The target was S-adenosylmethionine decarboxylase, an enzyme of polyamine biosynthesis. The site lay along one of its helices and the neighbouring loop and strand, where hydrophobic side chains sat among charged ones.

The target sequence was: MIYHKHLLVNAKVNNPINTEESGIEFLKNLVNQINMKIIKGPFASYVDAPGNRGLTAIVMIETSHIAFHIWDELDPALIQFDLYTCGQLDLDAVLKTFGSQFDIKEIDWVLFDRESGFVVEAQSS

The binder, a nanobody, started as: DVQLVESGGGLVQPGGSLRLSCAASGDIFSIIWMGWYRQAPGKQRELVATIIGDDIIKYADSVKGRFTISRDNAKNTVYLQMNSLRPEDTAVYYCNALIKLRDGRYRLYWGQGTLVTVSS

A model of the two together, with the target as the first chain:
């Protein structure tokens, strides 16, 4: 069965990832925890420009992609994360991986079913 | 809805021990993580310890070896055993949990806090 799921997460954390290697490691671990397979990457780039410092990381998986951005000049730091998949999504595993990696102060998310538009399947309150 | 209720705070001498409890009740399908943050006067709230899923445990560096987090899954209760307490552990300790509700929503909850004072 083919799904059309798109998860968006907004989180505020005290211990952001700020190295390209750690961003790559996080994505590898996440893909493993949600039982998916990497096709390409992960790739990461850190922008070290005052006022706009942050990490971008992305990976292509068999069932589509995962990407995130972290702005670490904010206190707490801001994470914007997206995961698109045509497979089943273990949202519990995604959230547990976030909890394991980060000291989370706030987390907000929405899961869309995108087959026929933007239908909210589930969300944080 | 869900409530988190902390207990076990109080006044203790340096080197002493306290055990905090936090009970979650209400519309709980499952608990994604559950644990403790603290906020000292004039400081930001910070992570102390958390249990993620069934068995992944995180501690702040400042409490490793002195504090132990545990959970009773049947009671949806998390415990923090605090040994070798120091004046810098003085704070309001807040229970925190990410909970999956029975309708499938996930929500982050905070307790009201319990005061721990470590003083001679």
């Amino acid at each position: 069965m083919i799904y059309h799921k798109h998860l968006l997460v907004n989180a505020k954390v005290n211990n952001p990832i700020n190295t390209e290697e750690s961003g790559i490691e996080f994505l590898k671990n996440l893909v493993n925890q949600i039982n998916m397979k990497i096709i390409k990457g992960p790739f990461a780039s850190y922008v070290d420009a005052p006022g706009n410092r942050g990490l971008t990381a992305i990976v292509m998986i068999e069932t589509s992609h995962i990407a995130f951005h972290i702005w670490d000049e904010l206190d707490p730091a801001l994470i914007q994360f997206d995961l698109y998949t045509c497979g089943q999504l273990d949202l519990d595993a995604v959230l547990k991986t976030f909890g394991s990696q980060f000291d989370i102060k706030e987390i907000d998310w929405v899961l869309f079913d995108r087959e026929s538009g933007f239908v909210v399947e589930a969300q944080s309150s | 809805d869900v409530q988190l209720v902390e207990s076990g705070g109080g006044l203790v001498q340096p080197g002493g021990s306290l055990r905090l409890s936090c009970a979650a009740s209400g519309d709980i399908f499952s608990i994604i993580w559950m644990g403790w943050y603290r906020q000292a006067p004039g400081k930001q709230r910070e992570l102390v310890a958390t249990i993620i899923g069934d068995d992944i445990i995180k501690y702040a560096d400042s409490v490793k070896g002195r504090f132990t987090i545990s959970r009773d899954n049947a009671k949806n209760t998390v415990y923090l055993q605090m040994n070798s307490l120091r004046p810098e552990d003085t704070a309001v300790y807040y229970c925190n949990a990410l909970i999956k509700l029975r309708d499938g929503r996930y929500r982050l909850y905070w307790g009201q806090g319990t005061l721990v004072t470590v003083s001679s």

All structures and binding effects here came from computation rather than measurement. Numbering runs sequentially along each chain and follows no antibody scheme.

In the starting model, binder I32 in CDR1, I52 in CDR2, and L98 and Y106 in CDR3 rested against the target helix, while binder W33 reached target G99 and I104. Framework residues Y37, L47 and K58 met the target loop around D103. Each round modified the parent sequence, meaning the best design up to that point.

In round 1, when K58I and L108A were applied, predicted binding fell sharply. Binder K58 had hydrogen-bonded to the backbone of target G99 and F102 and formed a salt bridge with D103, whereas L108 in CDR3 only grazed the target. Isoleucine cannot make those polar interactions, but the variant could not be placed reliably, leaving the cause uncertain.

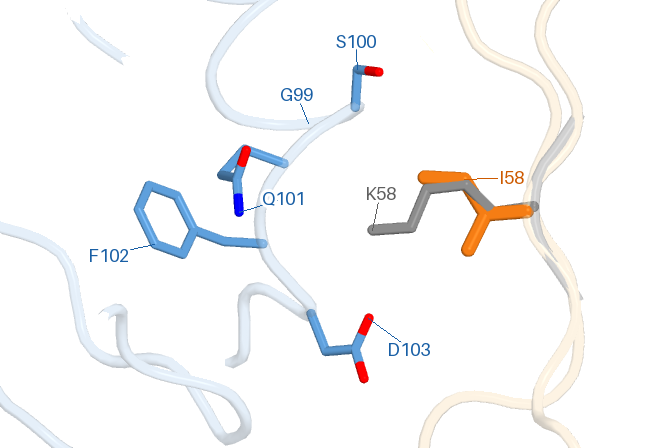
K58I laid onto the parent's pose near target G99, F102 and D103, with the old side chain gray, the new one orange and target residues blue. Dashes in these pictures mark polar contacts in a single prediction; the description keeps to bonds found in a majority of the models.

Round 2 evaluated I32V with I56L, which hurt predicted binding. The shorter valine kept target L95 and K96 but no longer reached D92, and binder K100 lost its salt bridge to that aspartate. Binder position 56 in CDR2 brushed target S100 either way, so the loosening around D92 seemed the likelier cause.

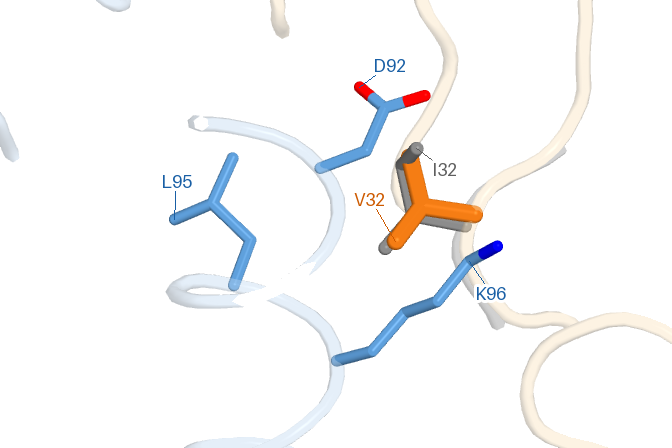
I32V beside target D92, L95 and K96.

Bearing R105S and Y106W in CDR3, the round 3 binder was predicted to bind far less strongly. Its Y106 had lain against target L91, D92, L95 and W109, hydrogen-bonding to D92, while its R105 had been peripheral. Losing the tyrosine was a plausible explanation, although no dependable pose emerged to support it.

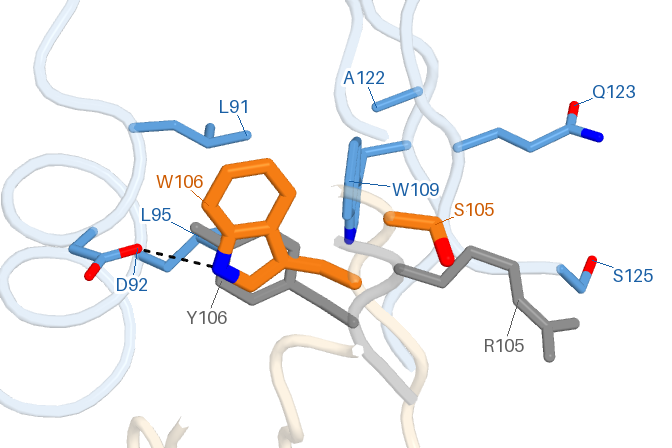
Y106W and R105S near target D92, L95, W109, Q123 and S125.

Where I32L and I52N were made, in round 4, modelled affinity dropped steeply. Binder L32 lost touch with target D92, and N52 exchanged packing against target K96, G99 and S100 for a hydrogen bond to S100. Binder D54 gained a salt bridge to target K96, but binder K58 lost its own to target D103. The new polar contacts apparently did not repay the losses.

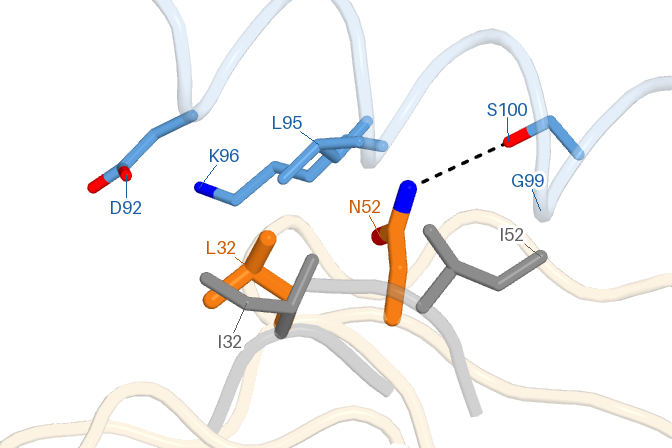
I32L and I52N along target D92, L95, K96, G99 and S100.

A quick look at R105L in round 5 suggested a gain in predicted binding. The binder's arginine had only skimmed target Q123 and S125, whereas leucine settled against Q123. That closer fit near the target's C-terminus may have helped in this background. R105L entered the parent sequence.

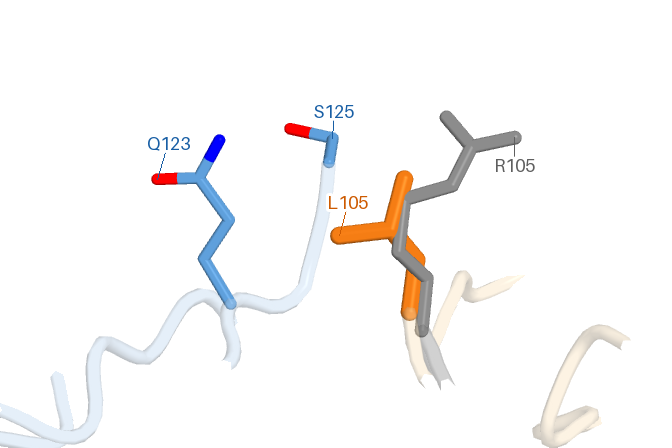
R105L beside target Q123 and S125.

What happened with I32L and I52V in round 6 was that computed binding went down. Binder V52 retained the isoleucine's contacts with target K96, G99 and S100, but binder L32 again held target L95 and K96 without D92. That was the visible loss, though neither substitution was tested alone.

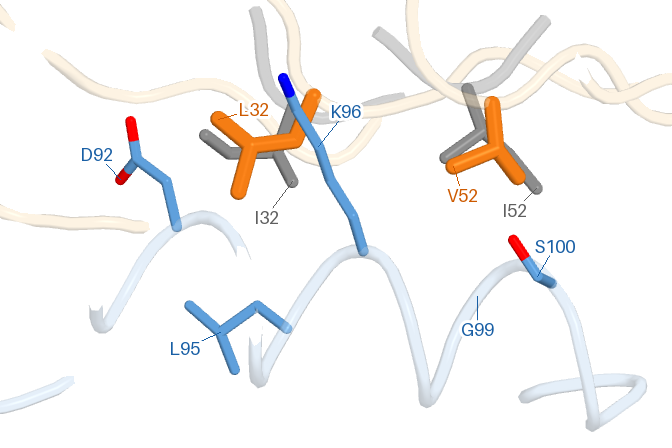
I52V and I32L against target D92, L95, K96, G99 and S100.

When I32L and L98Y were applied in round 7, predicted binding rose greatly. Binder L98 had contacted target L95; tyrosine kept that contact, extended to I107 and hydrogen-bonded to W109. A ring tipped with a hydroxyl seemed well suited to this hydrophobic patch with its polar partner. This time binder L32 did reach target D92.

The surroundings shifted too. Binder W33 gained packing against target K96, and binder Y37 against target D103, while hydrogen bonds from framework Y37, Q44 and R45 were lost. The earlier leucine results pointed toward Y98 as the source of the gain without isolating it, and both substitutions were carried forward.

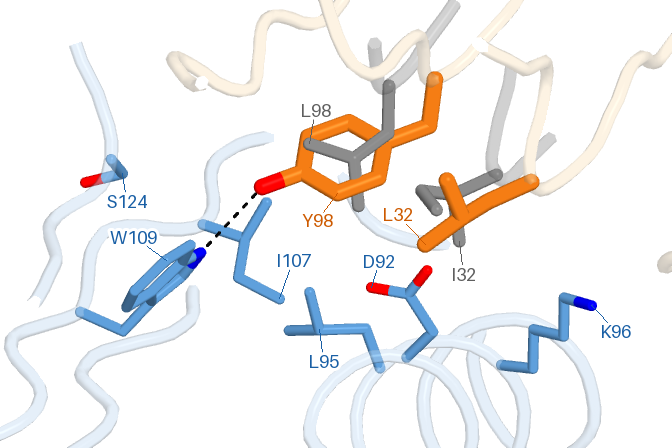
I32L and L98Y among target D92, L95, K96, I107 and W109.

Round 8 tested G53A in CDR2, which neither helped nor hurt predicted binding appreciably. The glycine had scarcely met target K96, and alanine made no lasting contact, so the added methyl seemed to find nothing useful. The parent sequence kept G53.

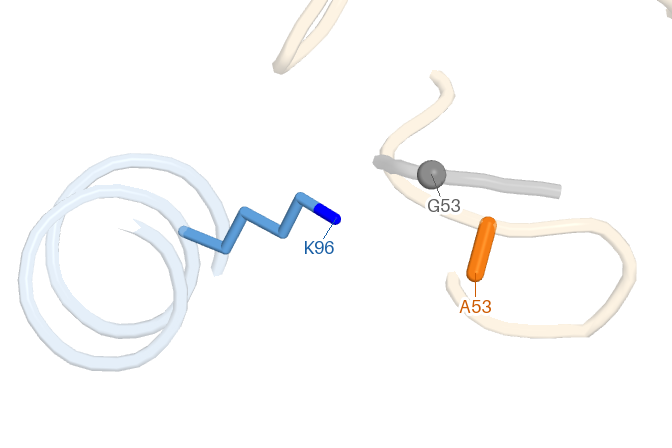
G53A near target K96.

Carrying I52V and K58S, the round 9 binder was predicted to bind more strongly. Its V52 held target K96 and S100 but gave up G99. Binder K58, which by then only packed against target S100 and bonded to its backbone, became a serine with no persistent contact. These losses did not explain the improvement. Both substitutions joined the parent sequence.

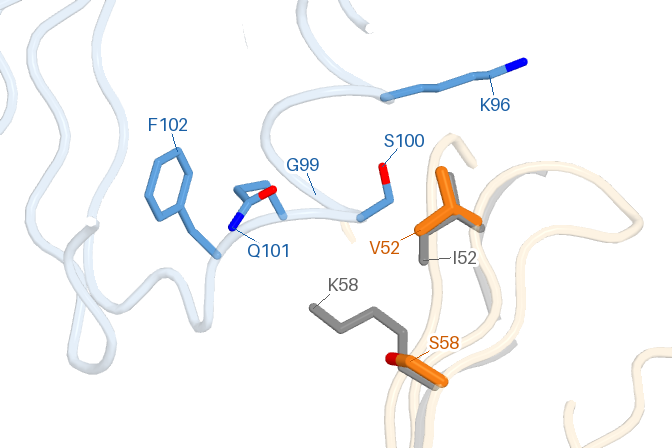
I52V and K58S near target K96, G99 and S100.

With V52Y in round 10, the binder's expected affinity fell a long way. Tyrosine lay against target G99 and S100 and hydrogen-bonded to the G99 backbone, but left K96, and binder L47 came away from target D103. The ring was probably too bulky to fit beside the helix without disturbing neighbouring contacts.

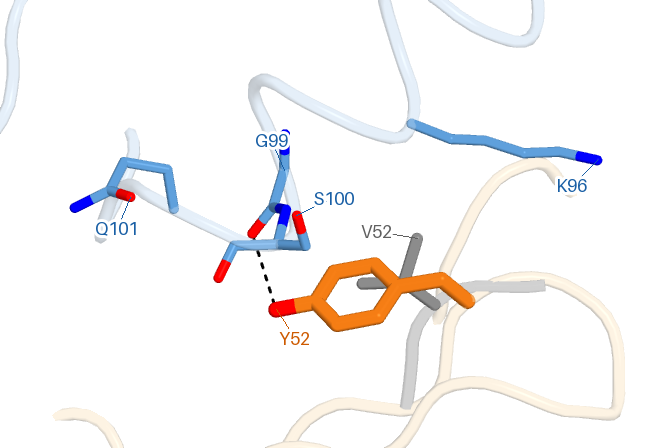
V52Y beside target K96, G99, S100 and Q101.

On a quick pass, I56M in round 11 seemed neutral for predicted binding. Methionine, like isoleucine, only brushed target S100, consistent with a binder position at the rim that contributed little. The substitution was not kept.

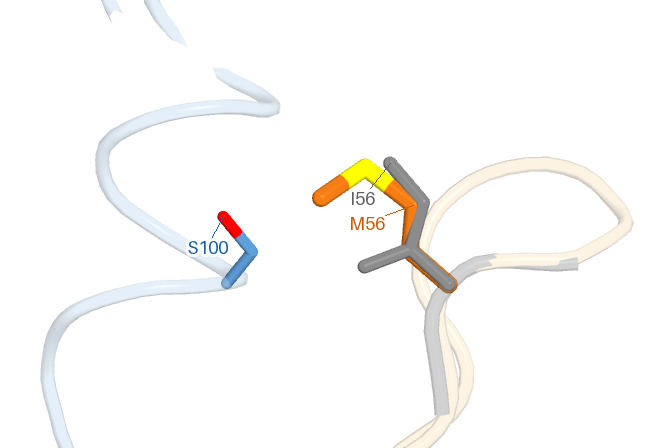
I56M near target S100.

What Y106S and L108F did in round 12 was lower predicted binding. Binder S106 made a backbone hydrogen bond to target S124 in place of S125, and lost the tyrosine's bond to target D92 and its packing against D92, L95 and W109. Binder F108 gained target I104 and I107, and binder K100 paired with target D92. The missing ring was a likely cost, though the phenylalanine could also have contributed.

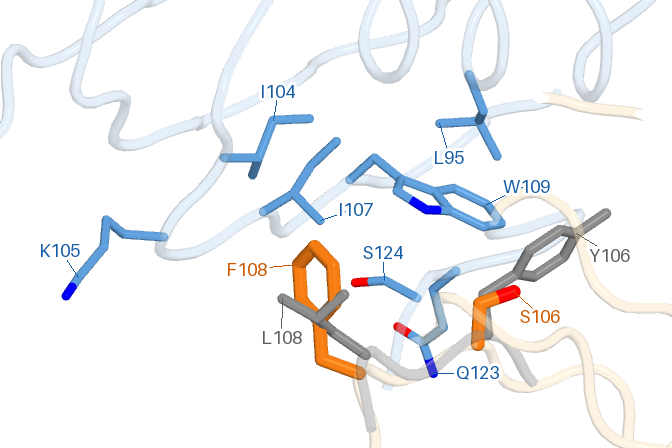
Y106S and L108F among target L95, I104, I107, W109 and S124.

When D103S and L105S were applied to the binder's CDR3 in round 13, computed binding stayed essentially flat. Position 103 had no stable target contact with either side chain, and S105 only grazed target S125, where leucine had packed. That packing was apparently worth little, and the parent sequence stood.

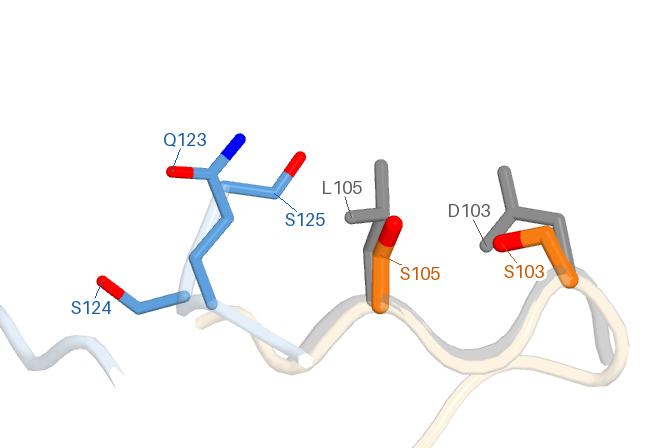
Binder L105S and D103S with target Q123, S124 and S125.

Round 14 assessed Y98I with L105T, which badly hurt predicted binding. The variant had no trustworthy pose, so its contacts could not be read. Since binder position 105 had just tolerated serine, suspicion fell on Y98: isoleucine lacked both the ring that had spanned target L95 and I107 and a hydroxyl for bonding to W109.

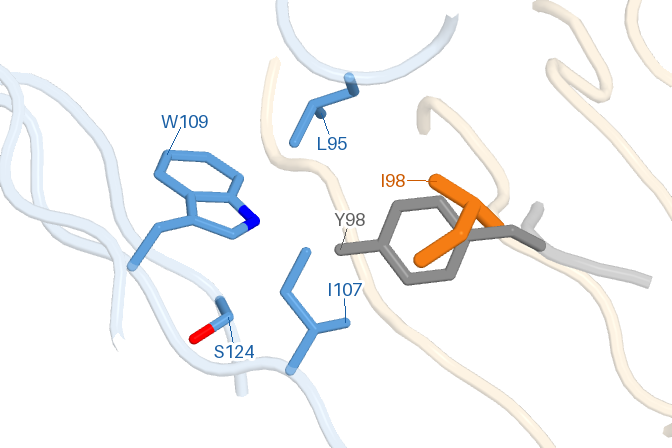
Y98I near target L95, I107 and W109.

With G53D and Y106D, the round 15 binder was modelled as binding much more weakly. Its D53 formed a salt bridge with target K96, its K100 another with target D92, and its L108 packed against target I104. However, binder D106, while retaining target W109 and S125, lost L95 and put a negative charge beside D92. Repulsion and lost packing plausibly outweighed the gains.

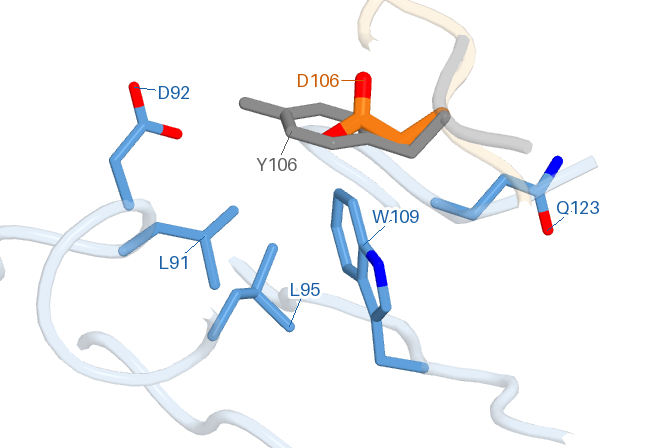
Y106D beside target L91, D92, L95 and W109.

Where L105R was made, in round 16, predicted affinity was roughly preserved. The restored binder arginine rested on target S125 just as leucine had. Leucine's earlier advantage may have depended on packing against target Q123, which the parent sequence no longer showed. L105 stayed.

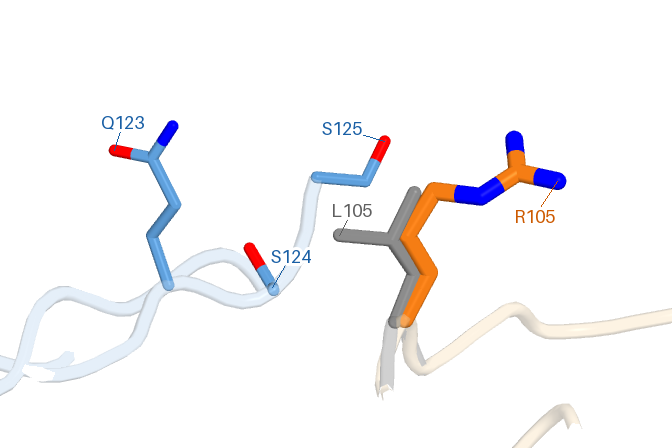
L105R beside target Q123, S124 and S125.

A check of Y106W alone in round 17 indicated weaker predicted binding. Tryptophan kept target W109 and the backbone bond to S125 and picked up L91 and A122, but gave up L95 and the hydrogen bond to D92. Binder L32 and W33 also lost their packing against target D92 and K96, respectively. The larger ring, lacking a hydroxyl, seemed to loosen the hold on the helix.

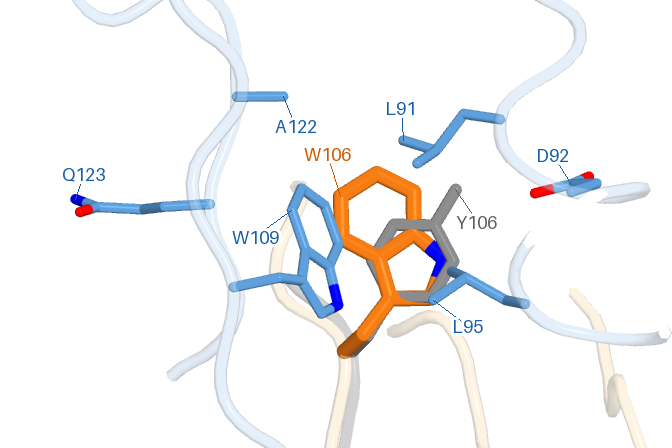
Y106W among target L91, D92, L95, W109 and A122.

What happened with L108W in round 18 was that modelled binding declined. Tryptophan packed against target I104 and I107, where leucine had made little contact, and binder K100 regained its salt bridge to target D92. Meanwhile binder L32, Y37 and L105 lost their packing against target D92, D103 and S125, respectively. Making room for the indole apparently cost more across the interface than it returned locally.

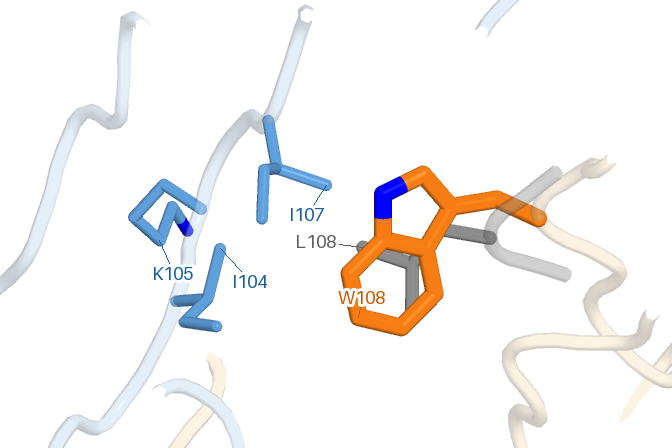
L108W beside target I104, K105 and I107.

The best design overall was the one from round 9, carrying I32L, I52V, K58S, L98Y and R105L. It was predicted to bind far better than the starting nanobody, and its interface was modelled with confidence.

Its sequence was: DVQLVESGGGLVQPGGSLRLSCAASGDIFSILWMGWYRQAPGKQRELVATIVGDDIISYADSVKGRFTISRDNAKNTVYLQMNSLRPEDTAVYYCNAYIKLRDGLYRLYWGQGTLVTVSS

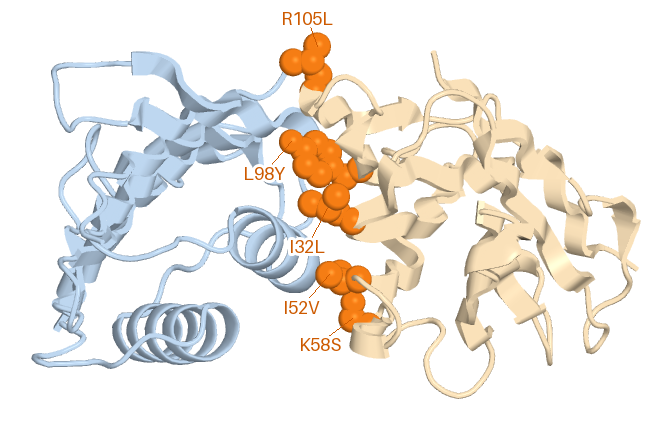
The final complex, with the target pale blue, the binder pale orange and side chains that differ from the start shown as orange spheres.

Above all, the predictions favored tyrosines at binder positions 98 and 106. Both covered target L95 while making a hydrogen bond, Y98 to target W109 and Y106 to target D92. Along the helix they favored modest aliphatic side chains, with leucine at binder position 32 when accompanied by Y98, and valine at 52 when accompanied by S58. Binder W33 lay over target K96, G99 and I104, and framework Y37 and L47 met target D103, although none of these binder residues was varied. Binder positions 56, 103 and 105 appeared more permissive in the final background.

The predictions disfavored replacing either tyrosine, particularly in a design that set an acid beside target D92, and putting a bulky aromatic at binder position 52 or 108. Added salt bridges did not rescue designs that gave up packing elsewhere. In these models, the target was best served by a binder that kept both tyrosines seated and its CDR1 and CDR2 side chains close against the helix.